Side-chain edits to an antibody Fv against an Arsenophonus phage transcriptional regulator

The target is a phage transcriptional regulator from Arsenophonus, possibly a single domain of it: MKSIDKDTPQFTLPSMIPTDIAITLSGKSKALFYYAKRFDPHFPQGVLMQHNGRSRVMYPTAEICQYFKVEA

The starting Fv has a heavy chain (HC) and a light chain (LC), each numbered sequentially: VH: EVQLVESGGGLVQPGGSLRLSCAASGFSLSDYAMHWVRQAPGKGLEWVAATDNVLGITTYADSVKGRFTISADTSKNTAYLQMNSLRAEDTAVYYCARLDLTDEPALDYWGQGTLVTVSS VL: DIQMTQSPSSLSASVGDRVTITCRASQSISDYLAWYQQKPGKAPKLLIYSATTLQSGVPSRFSGSRSGTDFTLTISSLQPEDFATYYCQQGYSLLTFGQGTKVEIK

Modelled complex:
């Protein structure tokens, strides 16, 4: 989140976020996000985690922000 | 109409260098990754290198890492492959191909290829 | 590296035959699988991407399917222009091509 409106509740992202949230946070297209994941060895490593009885790939929020140069 | 035209192939001695060009028309390189894929005579396809013009990622196959350098000049709408320290096993037809960074994850257009022959 | 094992390496078929070609990935690659057709002296042509999606302009007799790490290209009724070499390609981590399957006239 790059800015906060005074009239908008403040949002705090979890320390680990699923891929769809990571894509949104990145400000890039889905295609470009996956291209970076596939071709850049410095791309943040996803971790398979249990979430509500399902295995989901989760990314560290801080690493996503650092990689794409965005603010949480 | 999308077109990719490779040039710069030829005969070279082992240890020599060549620079391949891939001139693009009908689209801007700014939205695509450019890939080089080679094919030795009578053999299959081997991915060589890629570069993109959004994040600036360059990536190489292990077989060429340290010897080949991929680049692009968006003002000329052209990608390049600088090949140094060439070996006999680098003999191949070299294709350039594009990958859409906005939608499609595949090499949807390819050039006609340019032949590089490395003979001892 | 992710290895793509393509089979068969070649096959002979007649016009009108149903042809199937398989690729197996050495690990999960999700749906990041493409199929290409290459005729002698020509560049490869994209047929299918994302494992099952037909590229624009490709005849509907071509189809792709996935079961786990096994991927299949099917030509439902082989035509004279389909005699070519076919390659699969994973795009999950870098790009890796299968060794190719040559489809020859019987």

All structures and effects on binding described here are computed predictions, not laboratory measurements.

1. The first variant combines HC L101Y, T102D and D103E in CDR-H3. HC L101 rests on target L32 and Y35, while HC T102 and D103 only graze target A31. Predicted engagement of the target intensifies, and the edits are kept. HC Y101 now lies against target A31, HC D102 brushes target K30 and Y34, and HC E103 meets target Y34 and forms a salt bridge with K37. The loop's wider reach may explain the gain, but no single edit can be credited.

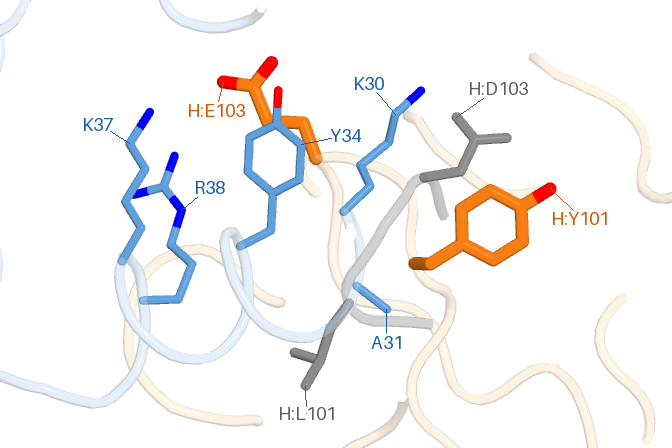
HC L101Y and D103E near target K30, A31, Y34, K37 and R38, with the old binder overlaid on the new pose (old side chains gray, new orange, target blue). Each close-up shows one of several predicted models, with close polar atoms joined by dashes; the discussion ignores those that don't recur across predictions.

2. HC D31N alters a CDR-H1 residue that touches target S29 and hydrogen-bonds to it through the backbone, while HC T59V alters a CDR-H2 contact with target F39. The predicted direction of binding is downward, and both are dropped. HC V59 still meets target F39, but HC N31 has no lasting contact. Losing target S29 may be responsible, although removal of the threonine hydroxyl could also matter.

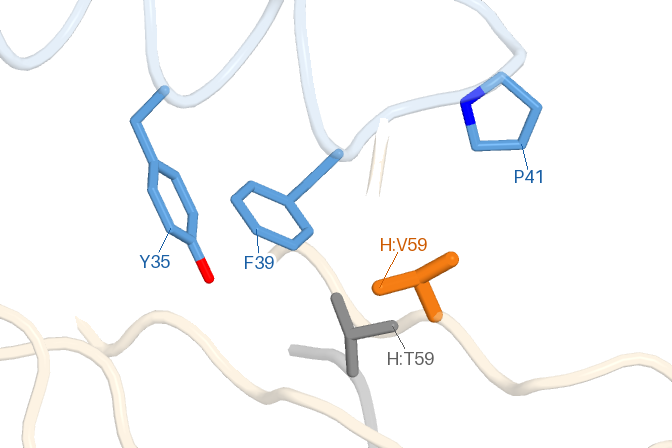
HC T59V with target Y35, F39 and P41.

3. HC A33G removes a CDR-H1 methyl group that sits against target Y35. Carrying this edit, the Fv is predicted to be a weaker binder than the best design so far, so alanine stays. Glycine scarcely reaches the ring, and a new contact between HC L55 and target A36 does not compensate. The methyl probably fills space beside the tyrosine, and glycine may also loosen the loop.

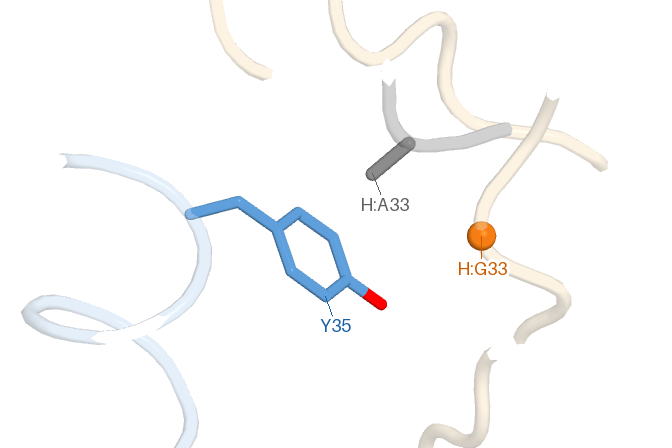
HC A33G beside target Y35.

4. HC D31G and H35R replace the CDR-H1 residues touching target S29 and F39, respectively. Following these edits, the Fv is expected to bind far more weakly, and neither is retained. No reliable pose emerges, so the new contacts are unknown. A long, charged arginine may fit poorly beside the phenylalanine, but its effect cannot be separated from that of the glycine.

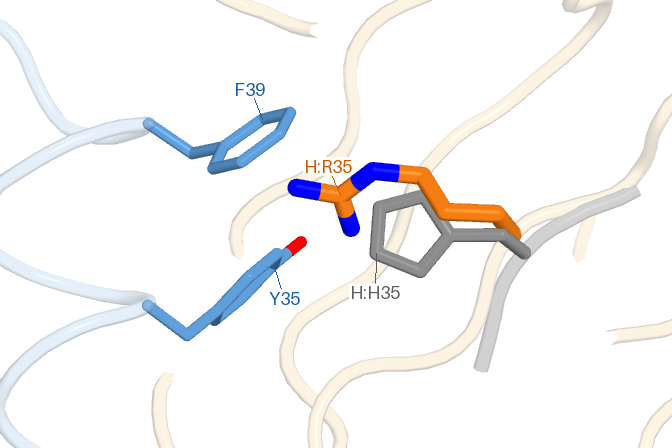
HC H35R overlaid on the earlier design's pose, with target Y35 and F39.

5. HC E103R reverses the charge of the CDR-H3 residue that lies on target Y34 and pairs with K37. Introducing it leaves predicted affinity about the same, and glutamate remains. Arginine finds no stable partner; meanwhile HC L55 gains target A36 and HC I57 loses target Y35. The salt bridge apparently contributes little on balance, as is common for ion pairs exposed to water.

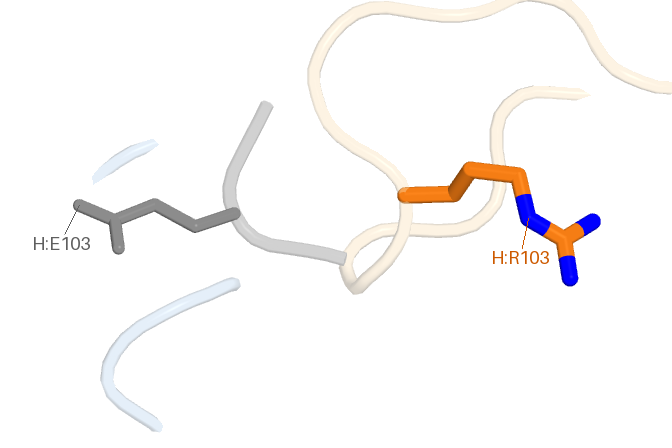
HC E103R, with the old binder overlaid on the new pose and no target residue near enough to draw.

6. HC P105S in CDR-H3 and LC S93N in CDR-L3 change residues that lack any persistent target contact. For this pair, the model expects binding to rise, and both are carried forward. HC S105 hydrogen-bonds to target R38 and touches F39. LC N93 grazes target R38, which also gains a hydrogen bond from the LC G91 backbone. Supplying this arginine with polar partners plausibly accounts for the joint benefit.

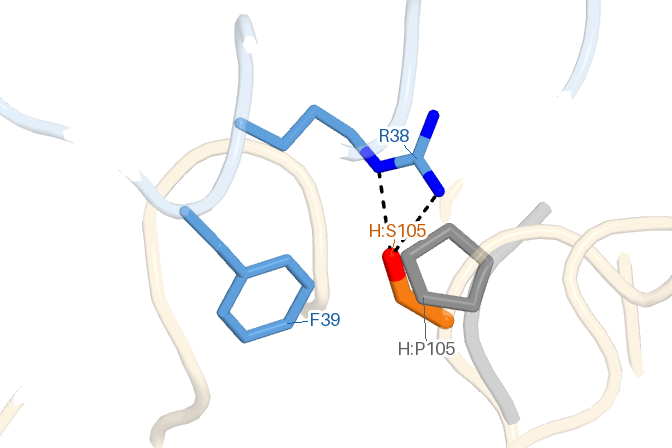
HC P105S with target R38 and F39, the old binder overlaid on the new pose.

7. HC L99N puts an amide in place of a CDR-H3 leucine lying against target Y35 and F39. Modelled engagement wanes, and the variant is set aside. HC N99 only skims target Y35. Although HC A50 gains target F39 and the HC E104 backbone bonds to target R38, the lost hydrophobic packing seems to cost more in this setting.

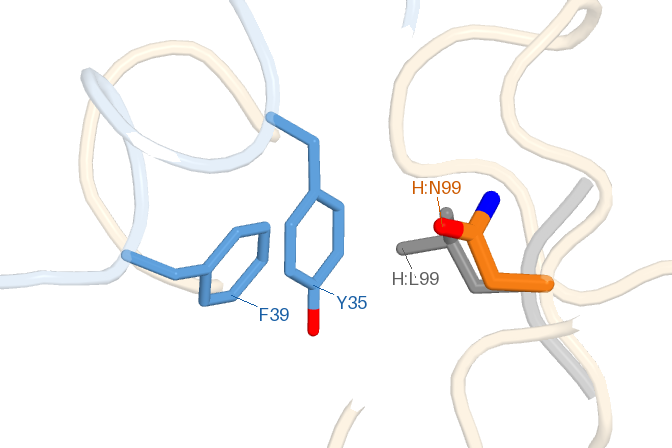
HC L99N with target Y35 and F39.

8. HC D52S, at a CDR-H2 contact with target Y35, is paired with HC L99N, where leucine touches target Y35 and F39. Predicted binding shows no clear shift, leaving the best design so far in place. HC S52 still meets target Y35, while HC N99 grazes both rings. HC D31 and Y32 gain target S29 and A31, respectively, but HC T59 loses its bond to the target F39 backbone and HC Y101 leaves target L32 and Y35. Comparison with variant 7 suggests that the serine offsets the asparagine's cost, perhaps through this rearrangement.

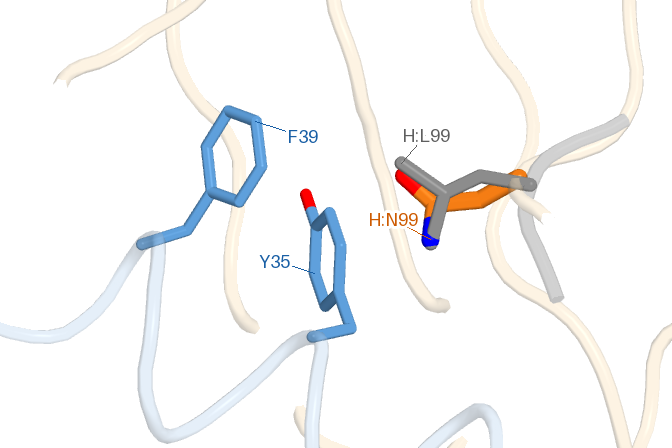
HC L99N with target Y35 and F39, the old binder overlaid on the new pose.

9. HC L55Y and D102F add aromatic rings to CDR-H2 and CDR-H3. The leucine contacts target K28 and L32, while the aspartate brushes target A31. With these edits, the Fv is predicted to be a much weaker binder than the best design so far, and both are discarded. The pose is too uncertain for contacts to explain why, though crowding and the lost negative charge are possibilities.

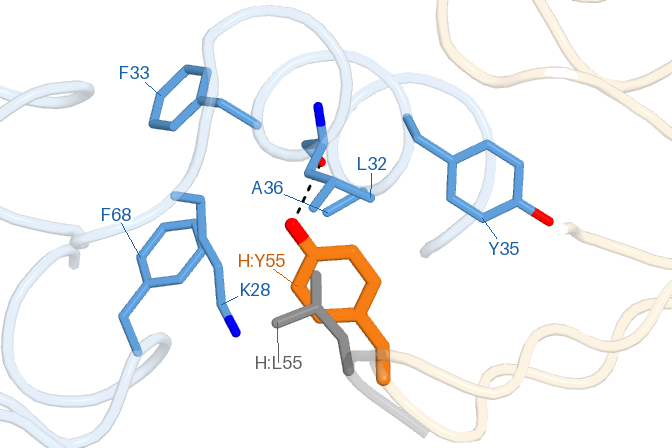
HC L55Y with target K28, L32, F33, Y35, A36 and F68.

10. HC A50R replaces a CDR-H2 alanine lightly touching target Y35, and HC S105T adds a methyl to the serine contacting target R38 and F39. Following these edits, computed binding is far weaker, and neither is adopted. The complex cannot be placed reliably. One possible cause is that arginine finds no room near the target's aromatic rings.

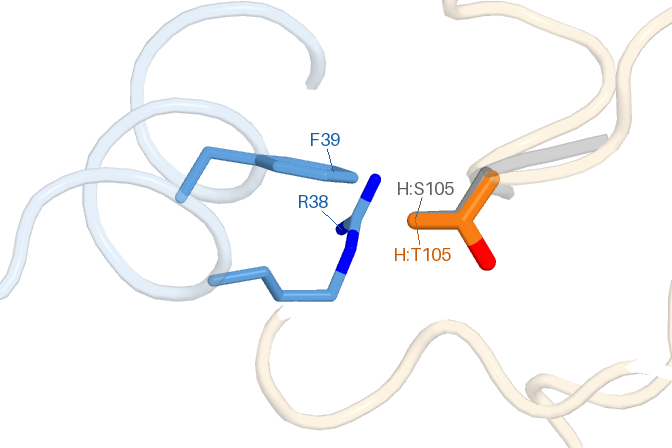
HC S105T overlaid on the earlier design's pose, with target R38 and F39.

11. HC S105T is next combined with LC L95I in CDR-L3. The serine hydrogen-bonds to target R38, and both old residues touch target F39. Introducing the pair lowers predicted affinity, so it is not kept. LC I95 maintains its contact, but HC T105 merely leans on target R38, without the hydrogen bond or the F39 contact, and HC Y101 loses target A31. Threonine's branch may misalign the hydroxyl, although that edit is not tested alone.

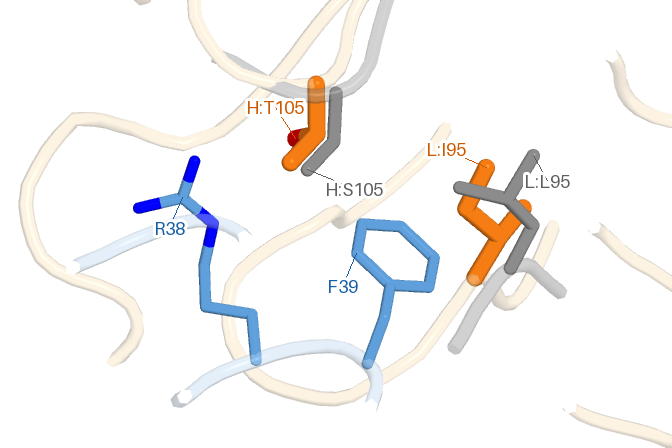
HC S105T and LC L95I with target R38 and F39.

12. HC V54F and T59W enlarge CDR-H2 residues that respectively touch target L32 and hydrogen-bond to the target F39 backbone. For these edits, the model expects binding to fall sharply, and both are dropped. There is no dependable pose to interpret, but the rings may be too bulky for this loop to settle against the target helix.

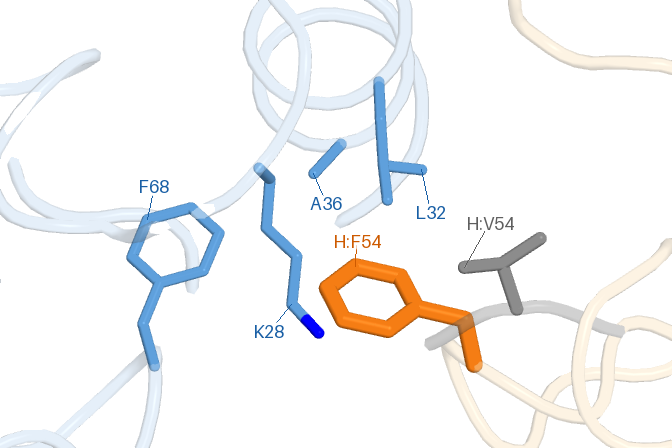
HC V54F with target K28, L32, A36 and F68.

13. HC L99N and LC L95I together replace leucines that contact target F39, the HC one also meeting target Y35. Predicted engagement intensifies, and both edits are kept. HC N99 grazes target Y35, HC W47 joins LC I95 against target F39, and the HC E104 backbone bonds to target R38. Only LC L95I distinguishes this from variant 7, so isoleucine appears to help when HC N99 is present, perhaps by reshaping the pocket around the phenylalanine.

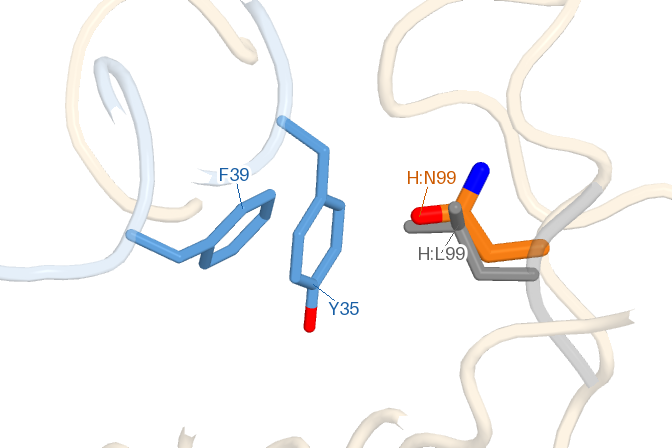
HC L99N beside target Y35 and F39.

14. HC Y101S shrinks a CDR-H3 residue spanning target A31, L32 and Y35. Carrying it, the Fv is predicted to be a stronger binder than the best design so far, and serine is adopted. HC S101 keeps only target A31. HC D31 regains its contact and backbone bond with target S29, and HC Y32 reaches target A31, while HC W47 leaves target F39, HC L55 leaves target K28 and HC T59 loses its hydrogen bond. Removing the ring probably lets CDR-H1 draw closer.

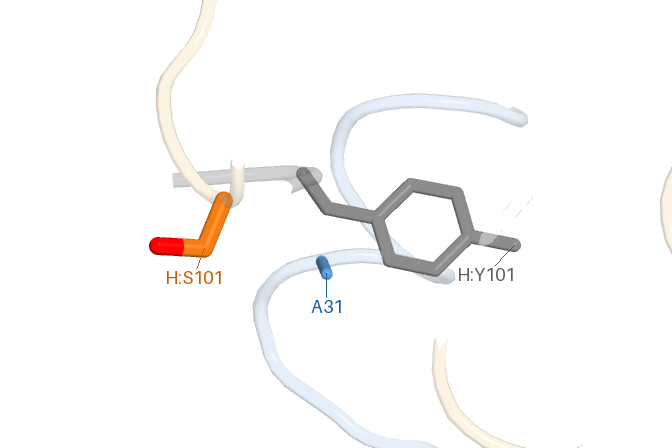
HC Y101S with target A31, the old binder overlaid on the new pose.

15. HC V54I, HC S101Y and LC Y32W enlarge residues that touch, in turn, target K28 and L32, target A31, and target R38. Following these edits, the Fv is expected to bind far more weakly, and none is retained. HC I54 keeps only target L32, LC W32 stays on target R38, and HC Y101 again spans target A31, L32 and Y35. The contact changes of variant 14 reverse, which is consistent with tyrosine holding CDR-H1 away, though the other edits may share the cost.

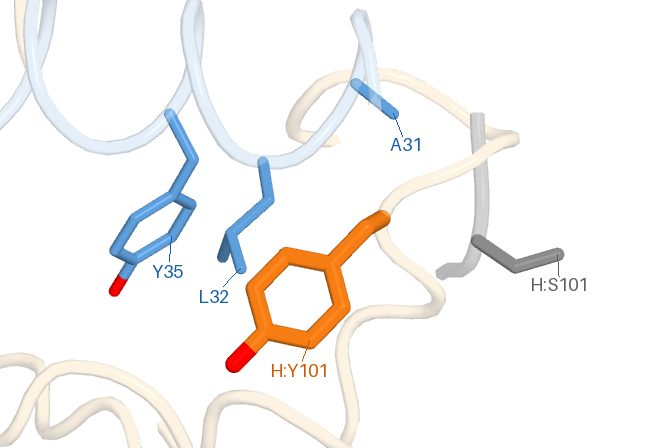
HC S101Y with target A31, L32 and Y35, the old binder overlaid on the new pose.

The best design overall is variant 14, which has a confidently modelled interface and is predicted to bind far better than the start. It carries HC L99N, L101S, T102D, D103E and P105S, with LC S93N and L95I: VH: EVQLVESGGGLVQPGGSLRLSCAASGFSLSDYAMHWVRQAPGKGLEWVAATDNVLGITTYADSVKGRFTISADTSKNTAYLQMNSLRAEDTAVYYCARNDSDEESALDYWGQGTLVTVSS VL: DIQMTQSPSSLSASVGDRVTITCRASQSISDYLAWYQQKPGKAPKLLIYSATTLQSGVPSRFSGSRSGTDFTLTISSLQPEDFATYYCQQGYNLITFGQGTKVEIK

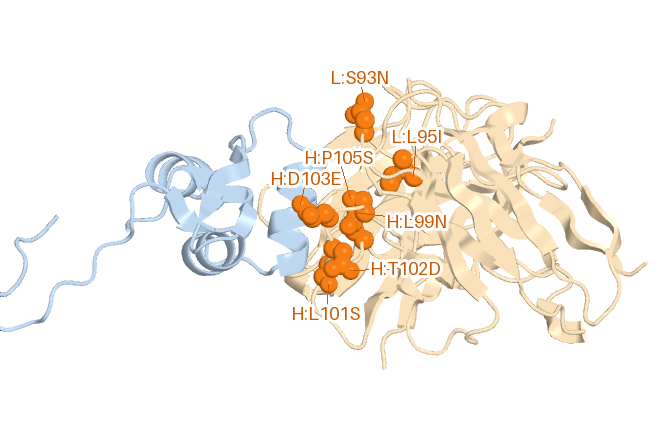
The final complex, with the target pale blue, the binder pale orange and side chains that differ from the start as orange spheres.

The predictions favor a binder that fits closely around target Y35 and F39. HC A33, A50, D52 and I57 line the tyrosine, while HC H35, A50, I57 and T59 and LC L94 and I95 surround the phenylalanine. The methyl of HC A33 is worth keeping, and HC N99 is favored in combination with LC I95 but not alone. Target R38 appears to suit hydrogen-bonding partners, supplied in the final pose by the LC Y92 backbone, with LC Y32 alongside. Nearby, HC S105 and LC N93 are favored as a pair.

Toward target S29 and A31, the predictions prefer a small serine to tyrosine at HC 101, with HC D31 retained. Acidic HC D102 and E103 complement target K30 and K37, although the latter pairing seems dispensable. Glycine at HC 33 is disfavored, as are the tested combinations containing threonine at HC 105, arginine at HC 35 or 50, or aromatic rings at HC 54, 55, 59 or 102, though these combinations do not reveal which edit does the harm.